Designing a nanobody against ribosomal protein uL29

The target is large ribosomal subunit protein uL29 from Candidatus Komeilibacteria.

Target sequence: MKMREIKELTAKQISEKLSELRAQIRDMRFKIASQQTKNVRELRTVRKNIARMLTVQNTKHEEQEVKK

Starting nanobody, numbered sequentially along its chain: EVQLVESGGGLVQPGGSLRLSCAASGRTISRYQMAWFRQAPGQEREFVAGITPLFGDTLYADSVRGRFTNSRDNSKNTLYLQMNSLRAEDTAVYYCAASKSWRIYELRDPDSYDYWGQGTLVTVSS

Every structure here is computed, and every effect on binding is a judgement drawn from a predicted interface rather than a measurement.

What happens when two leucines in the binder's CDR2 change together, as L54Y/L59V? The pair is predicted to be tolerated, with no real gain, so the starting design remains the current lead. L54 rests against target M1 and L9, whereas the tyrosine lies against E5, I6 and K17. L59 covers target R41 and E42, while the shorter valine only grazes E42. New contacts appear elsewhere, including a salt bridge from binder R31 to target E8, so gains and losses may cancel.

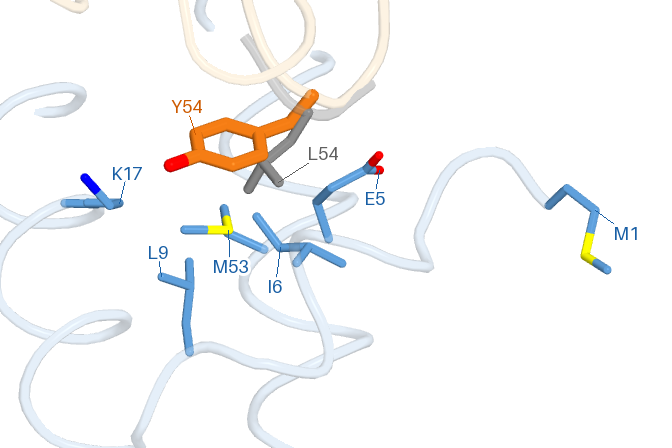
L54Y is shown with the old side chain in gray, the new one in orange, and target residues including M1, E5, I6, L9 and K17 in blue. These views use one predicted model apiece and draw its polar contacts as dashes; the text goes by what most predictions agree on, which may be fewer bonds.

Can tyrosine stand in for two other binder aromatics, in F55Y/W102Y? This step is predicted to be damaging. In the current lead, F55 nestles among target M1, I6, N49, R52 and M53, and W102 in CDR3 lies against target K17 and M53. The variant cannot be placed reliably on the target, so its contacts are unknown and neither substitution can be singled out.

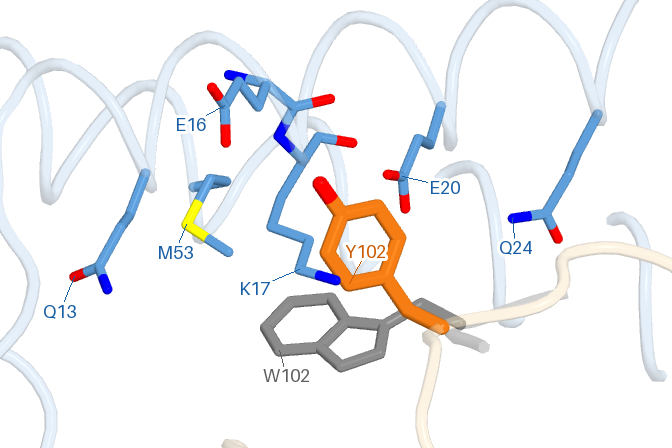
W102Y is overlaid on the earlier pose, near target K17, Q24 and M53.

How does the binder respond to P53F/D57V, which makes CDR2 more hydrophobic? The prediction is that it is damaging. P53 only brushes target N49, but D57 forms salt bridges with target K48 and R52, hydrogen bonds to N49 and touches T45. Valine cannot supply those polar interactions. That is a plausible cost, although the variant has no dependable pose and the bulky phenylalanine could also contribute.

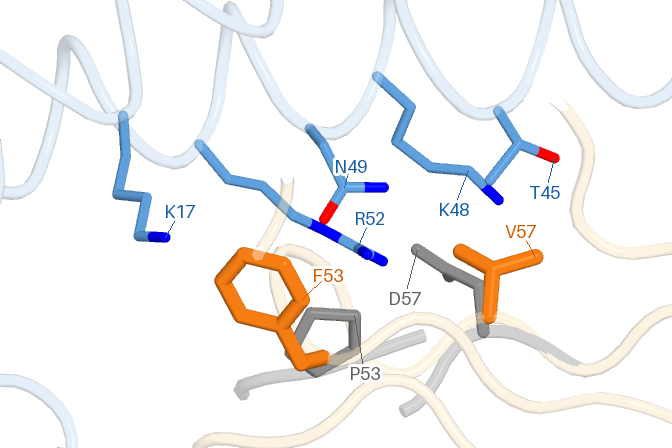
P53F/D57V is laid onto the earlier pose beside target T45, K48, N49 and R52.

Suppose W102Y takes a different partner, in T52N/W102Y: what follows? This combination is also predicted to be damaging. Binder T52 has only glancing contact with target T45 and N49, and the new side chains cannot be located with confidence. Both steps containing Y102 fare poorly, which casts suspicion on it, but neither tests it alone.

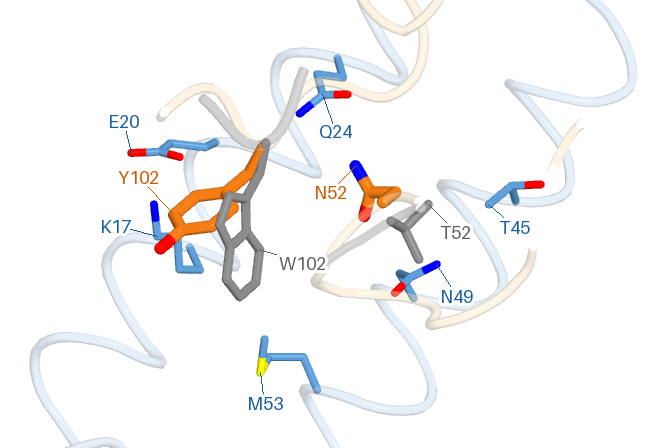
T52N/W102Y is superimposed on the earlier pose, with target K17, Q24, T45, N49 and M53.

What if CDR3 becomes more polar through I104H/Y105R? The change is predicted to be damaging. Binder I104 sits against target E42, T45 and V46, while Y105 spans target Q24, D27, M28 and K31 and hydrogen bonds to D27. Arginine might seem a natural partner for that aspartate, but no trustworthy pose emerges. One reading is that this stretch of the loop needs nonpolar surface against the target's helices.

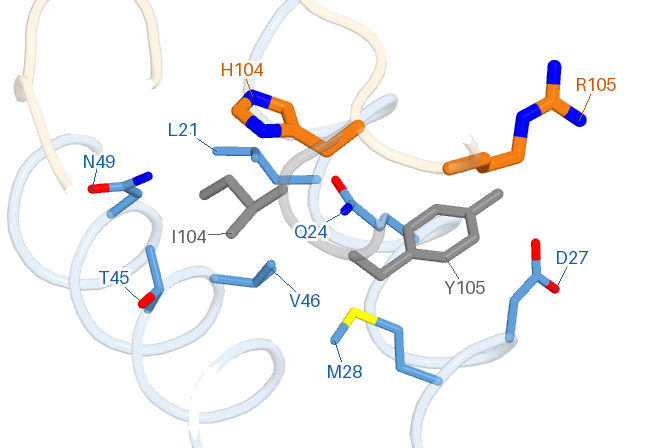
I104H/Y105R appears with target Q24, D27, M28, T45 and V46.

Does it matter which positive residue the binder carries, as in R103K? The substitution is predicted to be tolerated, and the current lead stays as it is. Arginine and lysine alike only skim target Q24, so in this pose there is probably little for the exchange to disturb.

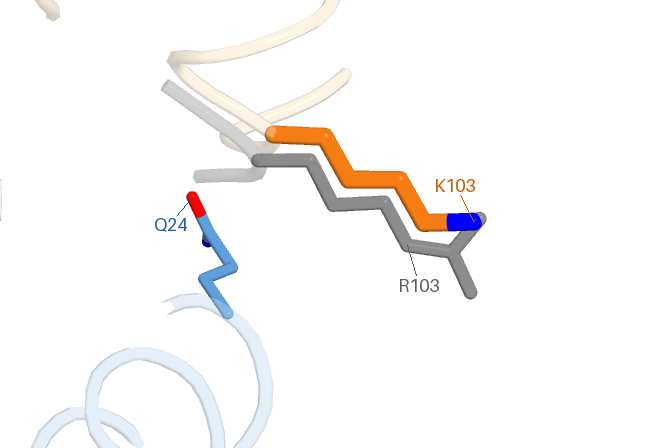
R103K is shown next to target Q24.

What comes of shrinking two CDR3 aromatics with W102H/Y105I? This step is predicted to be advantageous, and both substitutions pass into the current lead. H102 makes only light contact with target K17 and Q24. I105 gives up the tyrosine's hydrogen bond to target D27, stays against Q24 and M28, and makes a backbone hydrogen bond to Q24. Meanwhile, binder R103 gains a salt bridge to D27, and binder L54 trades its contact with target L9 for a backbone hydrogen bond with M1. The smaller residues may let their neighbours settle differently, though their separate shares are unknown.

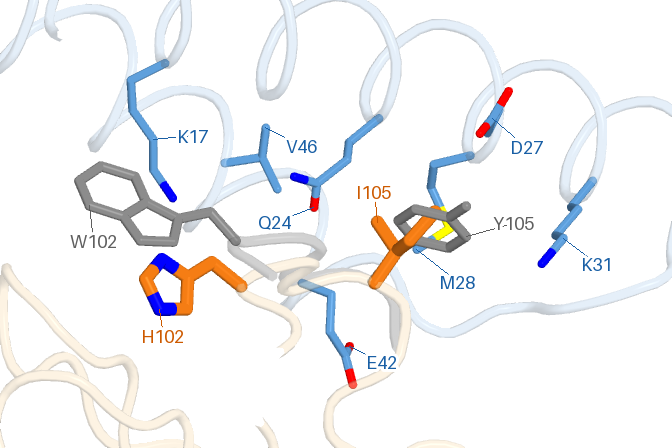
W102H/Y105I is drawn among target K17, Q24, D27 and M28.

How about a small residue followed by a large one, I104S/I105F? The pair is predicted to be severely damaging. The binder's isoleucines had covered target E42, T45 and V46 on one side and Q24 and M28 on the other, and the variant finds no convincing placement. Serine would leave much of the patch around V46 bare, a possible explanation that cannot be separated from the effect of phenylalanine.

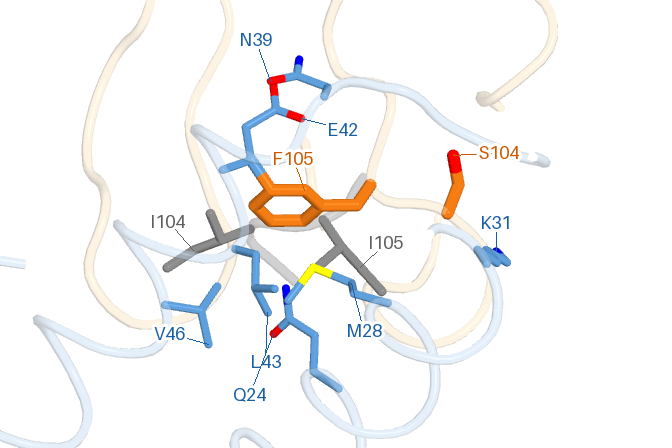
I104S/I105F is shown with target Q24, M28, E42 and V46.

Would trimming two binder side chains to valine, L54V/I105V, make a difference? It is predicted to be damaging. In the current lead, L54 shares a backbone hydrogen bond with target M1, and I105 meets target Q24 and M28. Shorter side chains might fit less snugly, but the variant's pose is too uncertain to show the cause.

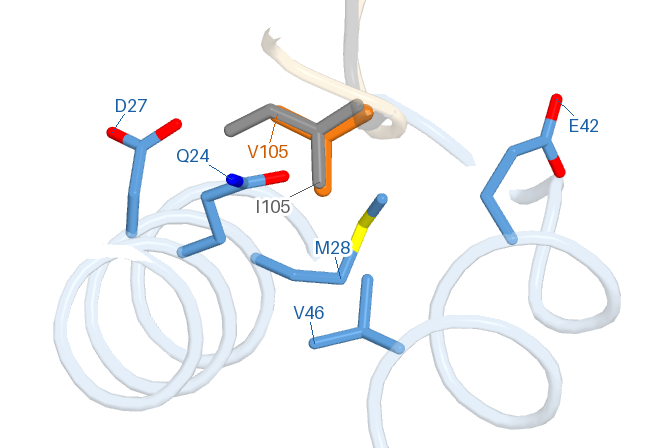
I105V is seen beside target Q24, D27 and M28.

What does P53E do, at a CDR2 position with no stable target contact? It is predicted to be strongly advantageous and joins the current lead. E53 lies against target M1, and their backbones form a hydrogen bond. Elsewhere, binder R31 and R103 gain salt bridges with target E5 and E20 respectively, and binder L59 reaches target T45. Proline restricts the backbone and has no amide hydrogen, so the benefit may owe more to freeing the backbone than to adding a charge. The earlier P53F also removed proline, but on another background and together with D57V.

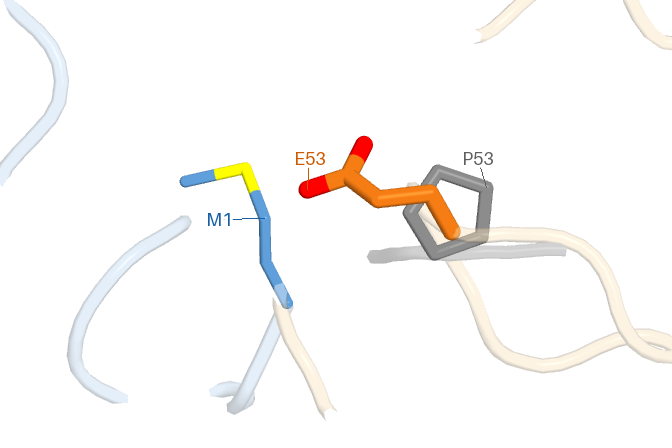
P53E is shown with target M1.

What if CDR1 gains an acid while tyrosine returns to CDR3, in T28D/I105Y? The result is predicted to be tolerated, and neither substitution is adopted at this step. Binder D28 forms a salt bridge with target K2, where threonine had no lasting contact, but also sits near the like charge of target E5. Y105 recovers its hydrogen bond to target D27, while binder R103 loses its bridges to E20 and D27. These exchanges may roughly balance.

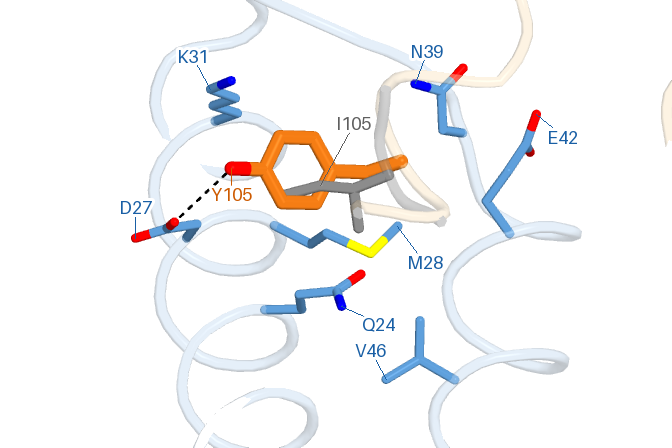
I105Y is drawn with target Q24, D27, M28 and K31.

And if that tyrosine comes with another in CDR2, as D57Y/I105Y? This pair is predicted to be severely damaging. Binder Y57 still contacts target T45, K48 and N49 and hydrogen bonds to R52, but the aspartate's salt bridges are gone. Y105 again bonds to target D27, while binder L54 loses its hold on target M1 and M53. Since I105Y was tolerated with another partner, the missing charge at 57 is a reasonable suspect, though it is not isolated here.

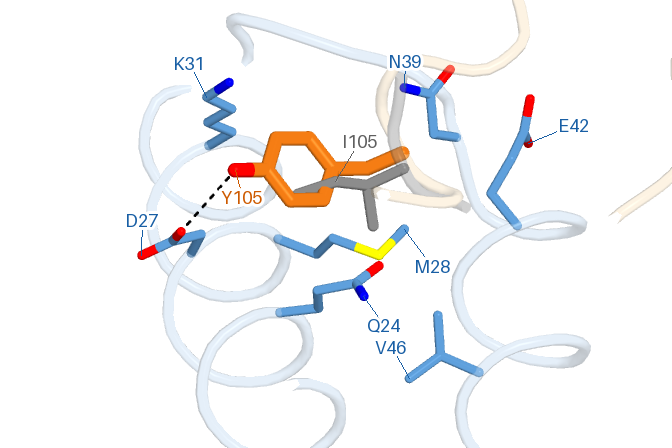
I105Y appears near target Q24, D27, M28 and N39.

What happens when L54K places a positive charge in CDR2? On its own, it is predicted to be highly damaging. The leucine lies against target K17 and M53 and keeps its backbone bond with M1. With lysine, the nanobody is modelled in a different pose, where K54 meets target D27, F30 and Q36. A positive group probably suits the original site poorly, between another lysine and a nonpolar methionine.

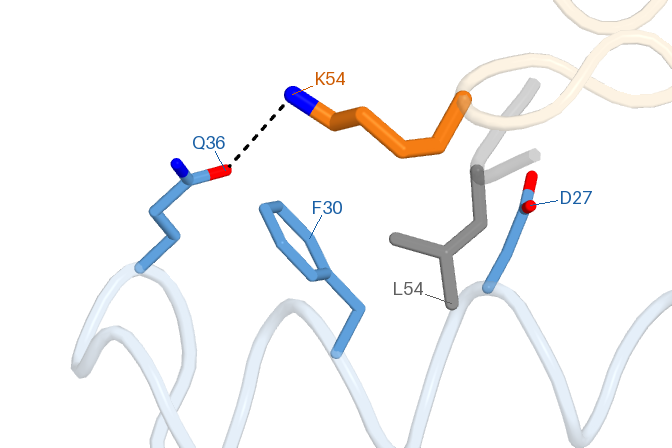
L54K is shown near target D27, F30 and Q36, with the old binder laid onto the new pose.

How does the binder fare with T58I/I105Y? The step is predicted to be tolerated, leaving the current lead unchanged. Neither threonine nor isoleucine at 58 engages the target steadily. Y105 bonds to target D27, binder R103 again loses its bridges to E20 and D27, and binder E53 loses its packing against target M1. Tyrosine and arginine may offer alternative ways of satisfying D27.

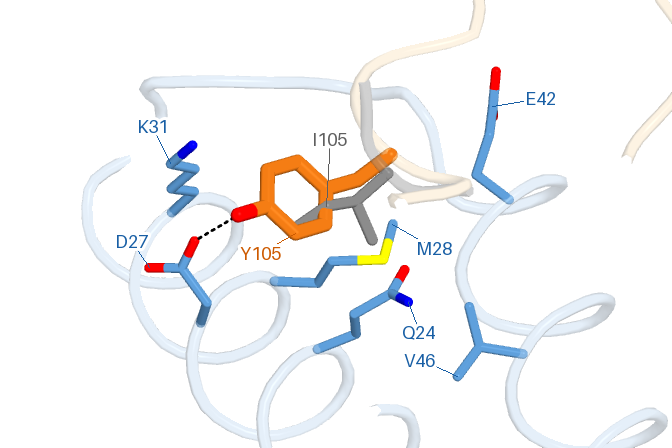
I105Y is pictured alongside target Q24, D27 and M28.

What about two substitutions within CDR1, T28D/R31H? Together they are predicted to be advantageous, and both are carried forward. D28 pairs with target K2, this time without a close approach to E5, and H31 replaces the arginine's salt bridge to target E5 with a hydrogen bond. Binder S30 now touches K2 in place of binder N74, and binder L54 loses its backbone bond with M1. The pair may match the target's N-terminal segment better, but neither substitution is tested alone.

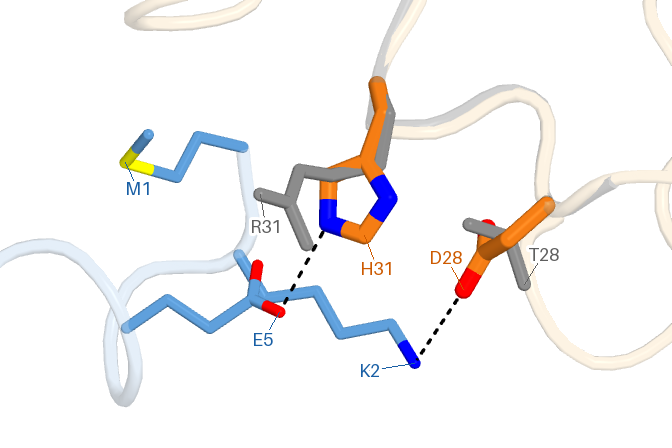
T28D/R31H is shown with target M1, K2 and E5.

Can a small, neutral polar residue do the aspartate's job, in D57T? The substitution is predicted to be severely damaging. Binder D57 bridges target K48 and R52 and hydrogen bonds to N49, and with threonine no reliable pose is found. This step isolates position 57. Alongside the valine and tyrosine variants, it suggests that this basic patch calls for a negative charge.

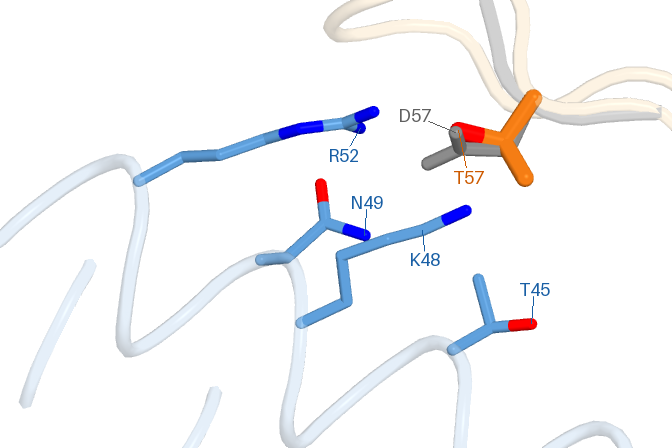
D57T is overlaid on the earlier pose, facing target T45, K48, N49 and R52.

What should we expect from S30R/F55L, which alters both CDR1 and CDR2? It is predicted to be highly damaging. S30 had a backbone hydrogen bond with target M1 and contact with K2, whereas R30 pairs with target E5, and the binder's D28 and H31 lose their links to K2 and E5. L55 retains target I6, N49 and R52 but lacks the phenylalanine's contact with M53, and binder D57 loses its bridge to R52. Although binder L54 gains contacts with target M1 and N49, the disruption seems to outweigh them, and either substitution could be responsible.

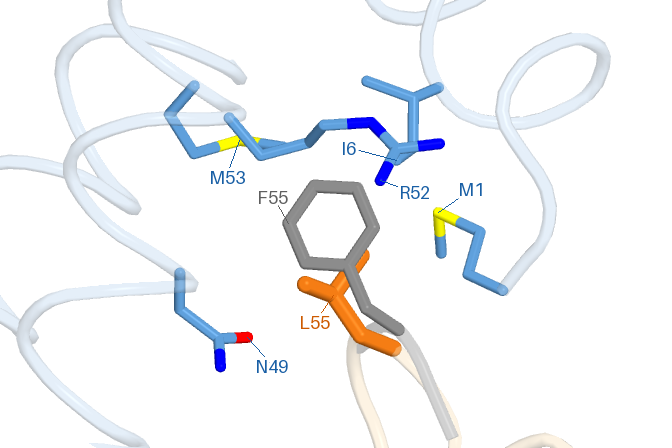
F55L is drawn among target M1, I6, N49, R52 and M53.

The best design overall carries T28D/R31H/P53E/W102H/Y105I. It is predicted to be a large improvement on the start, with moderate confidence in its modelled interface.

Final sequence: EVQLVESGGGLVQPGGSLRLSCAASGRDISHYQMAWFRQAPGQEREFVAGITELFGDTLYADSVRGRFTNSRDNSKNTLYLQMNSLRAEDTAVYYCAASKSHRIIELRDPDSYDYWGQGTLVTVSS

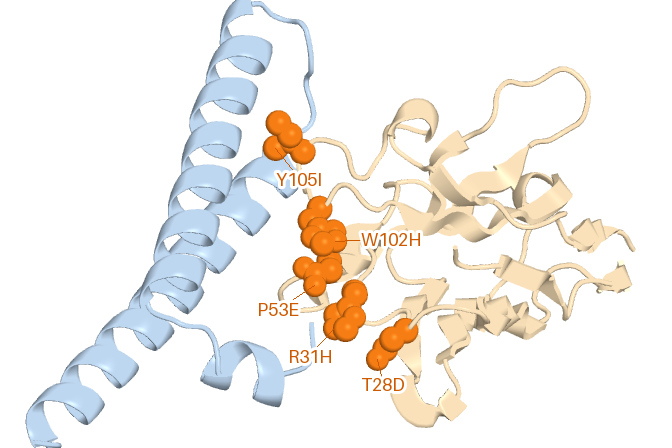
The whole final complex is shown with the target in pale blue, the binder in pale orange and the side chains that differ from the start as orange spheres.

What, then, does this target want from a binder? In CDR2, the predictions favor aspartate at 57 facing target K48 and R52, glutamate in place of proline at 53 beside target M1, and an uncharged, fairly large residue such as leucine at 54 against target K17 and M53. These positions have the firmest evidence, because each was changed alone. They also favor keeping F55 among target I6, N49, R52 and M53, though that rests on paired substitutions.

In CDR3, the favored arrangement has a nonpolar I104 against target T45 and V46, and H102 together with I105, which meets target Q24 and M28. Tyrosine at 105 is tolerated in some combinations. Around them, binder R103 pairs with target E20 and D27, and binder R108 with target E42. In CDR1, the predictions favor D28 and H31 together, facing target K2 and E5, with S30 retained beside the target's N terminus.

The predictions argue against neutralizing binder position 57 or putting lysine at 54 and, less directly, against polar residues at 104, tyrosine at 102 and replacing F55. They favor judging any new contact together with the contacts it displaces.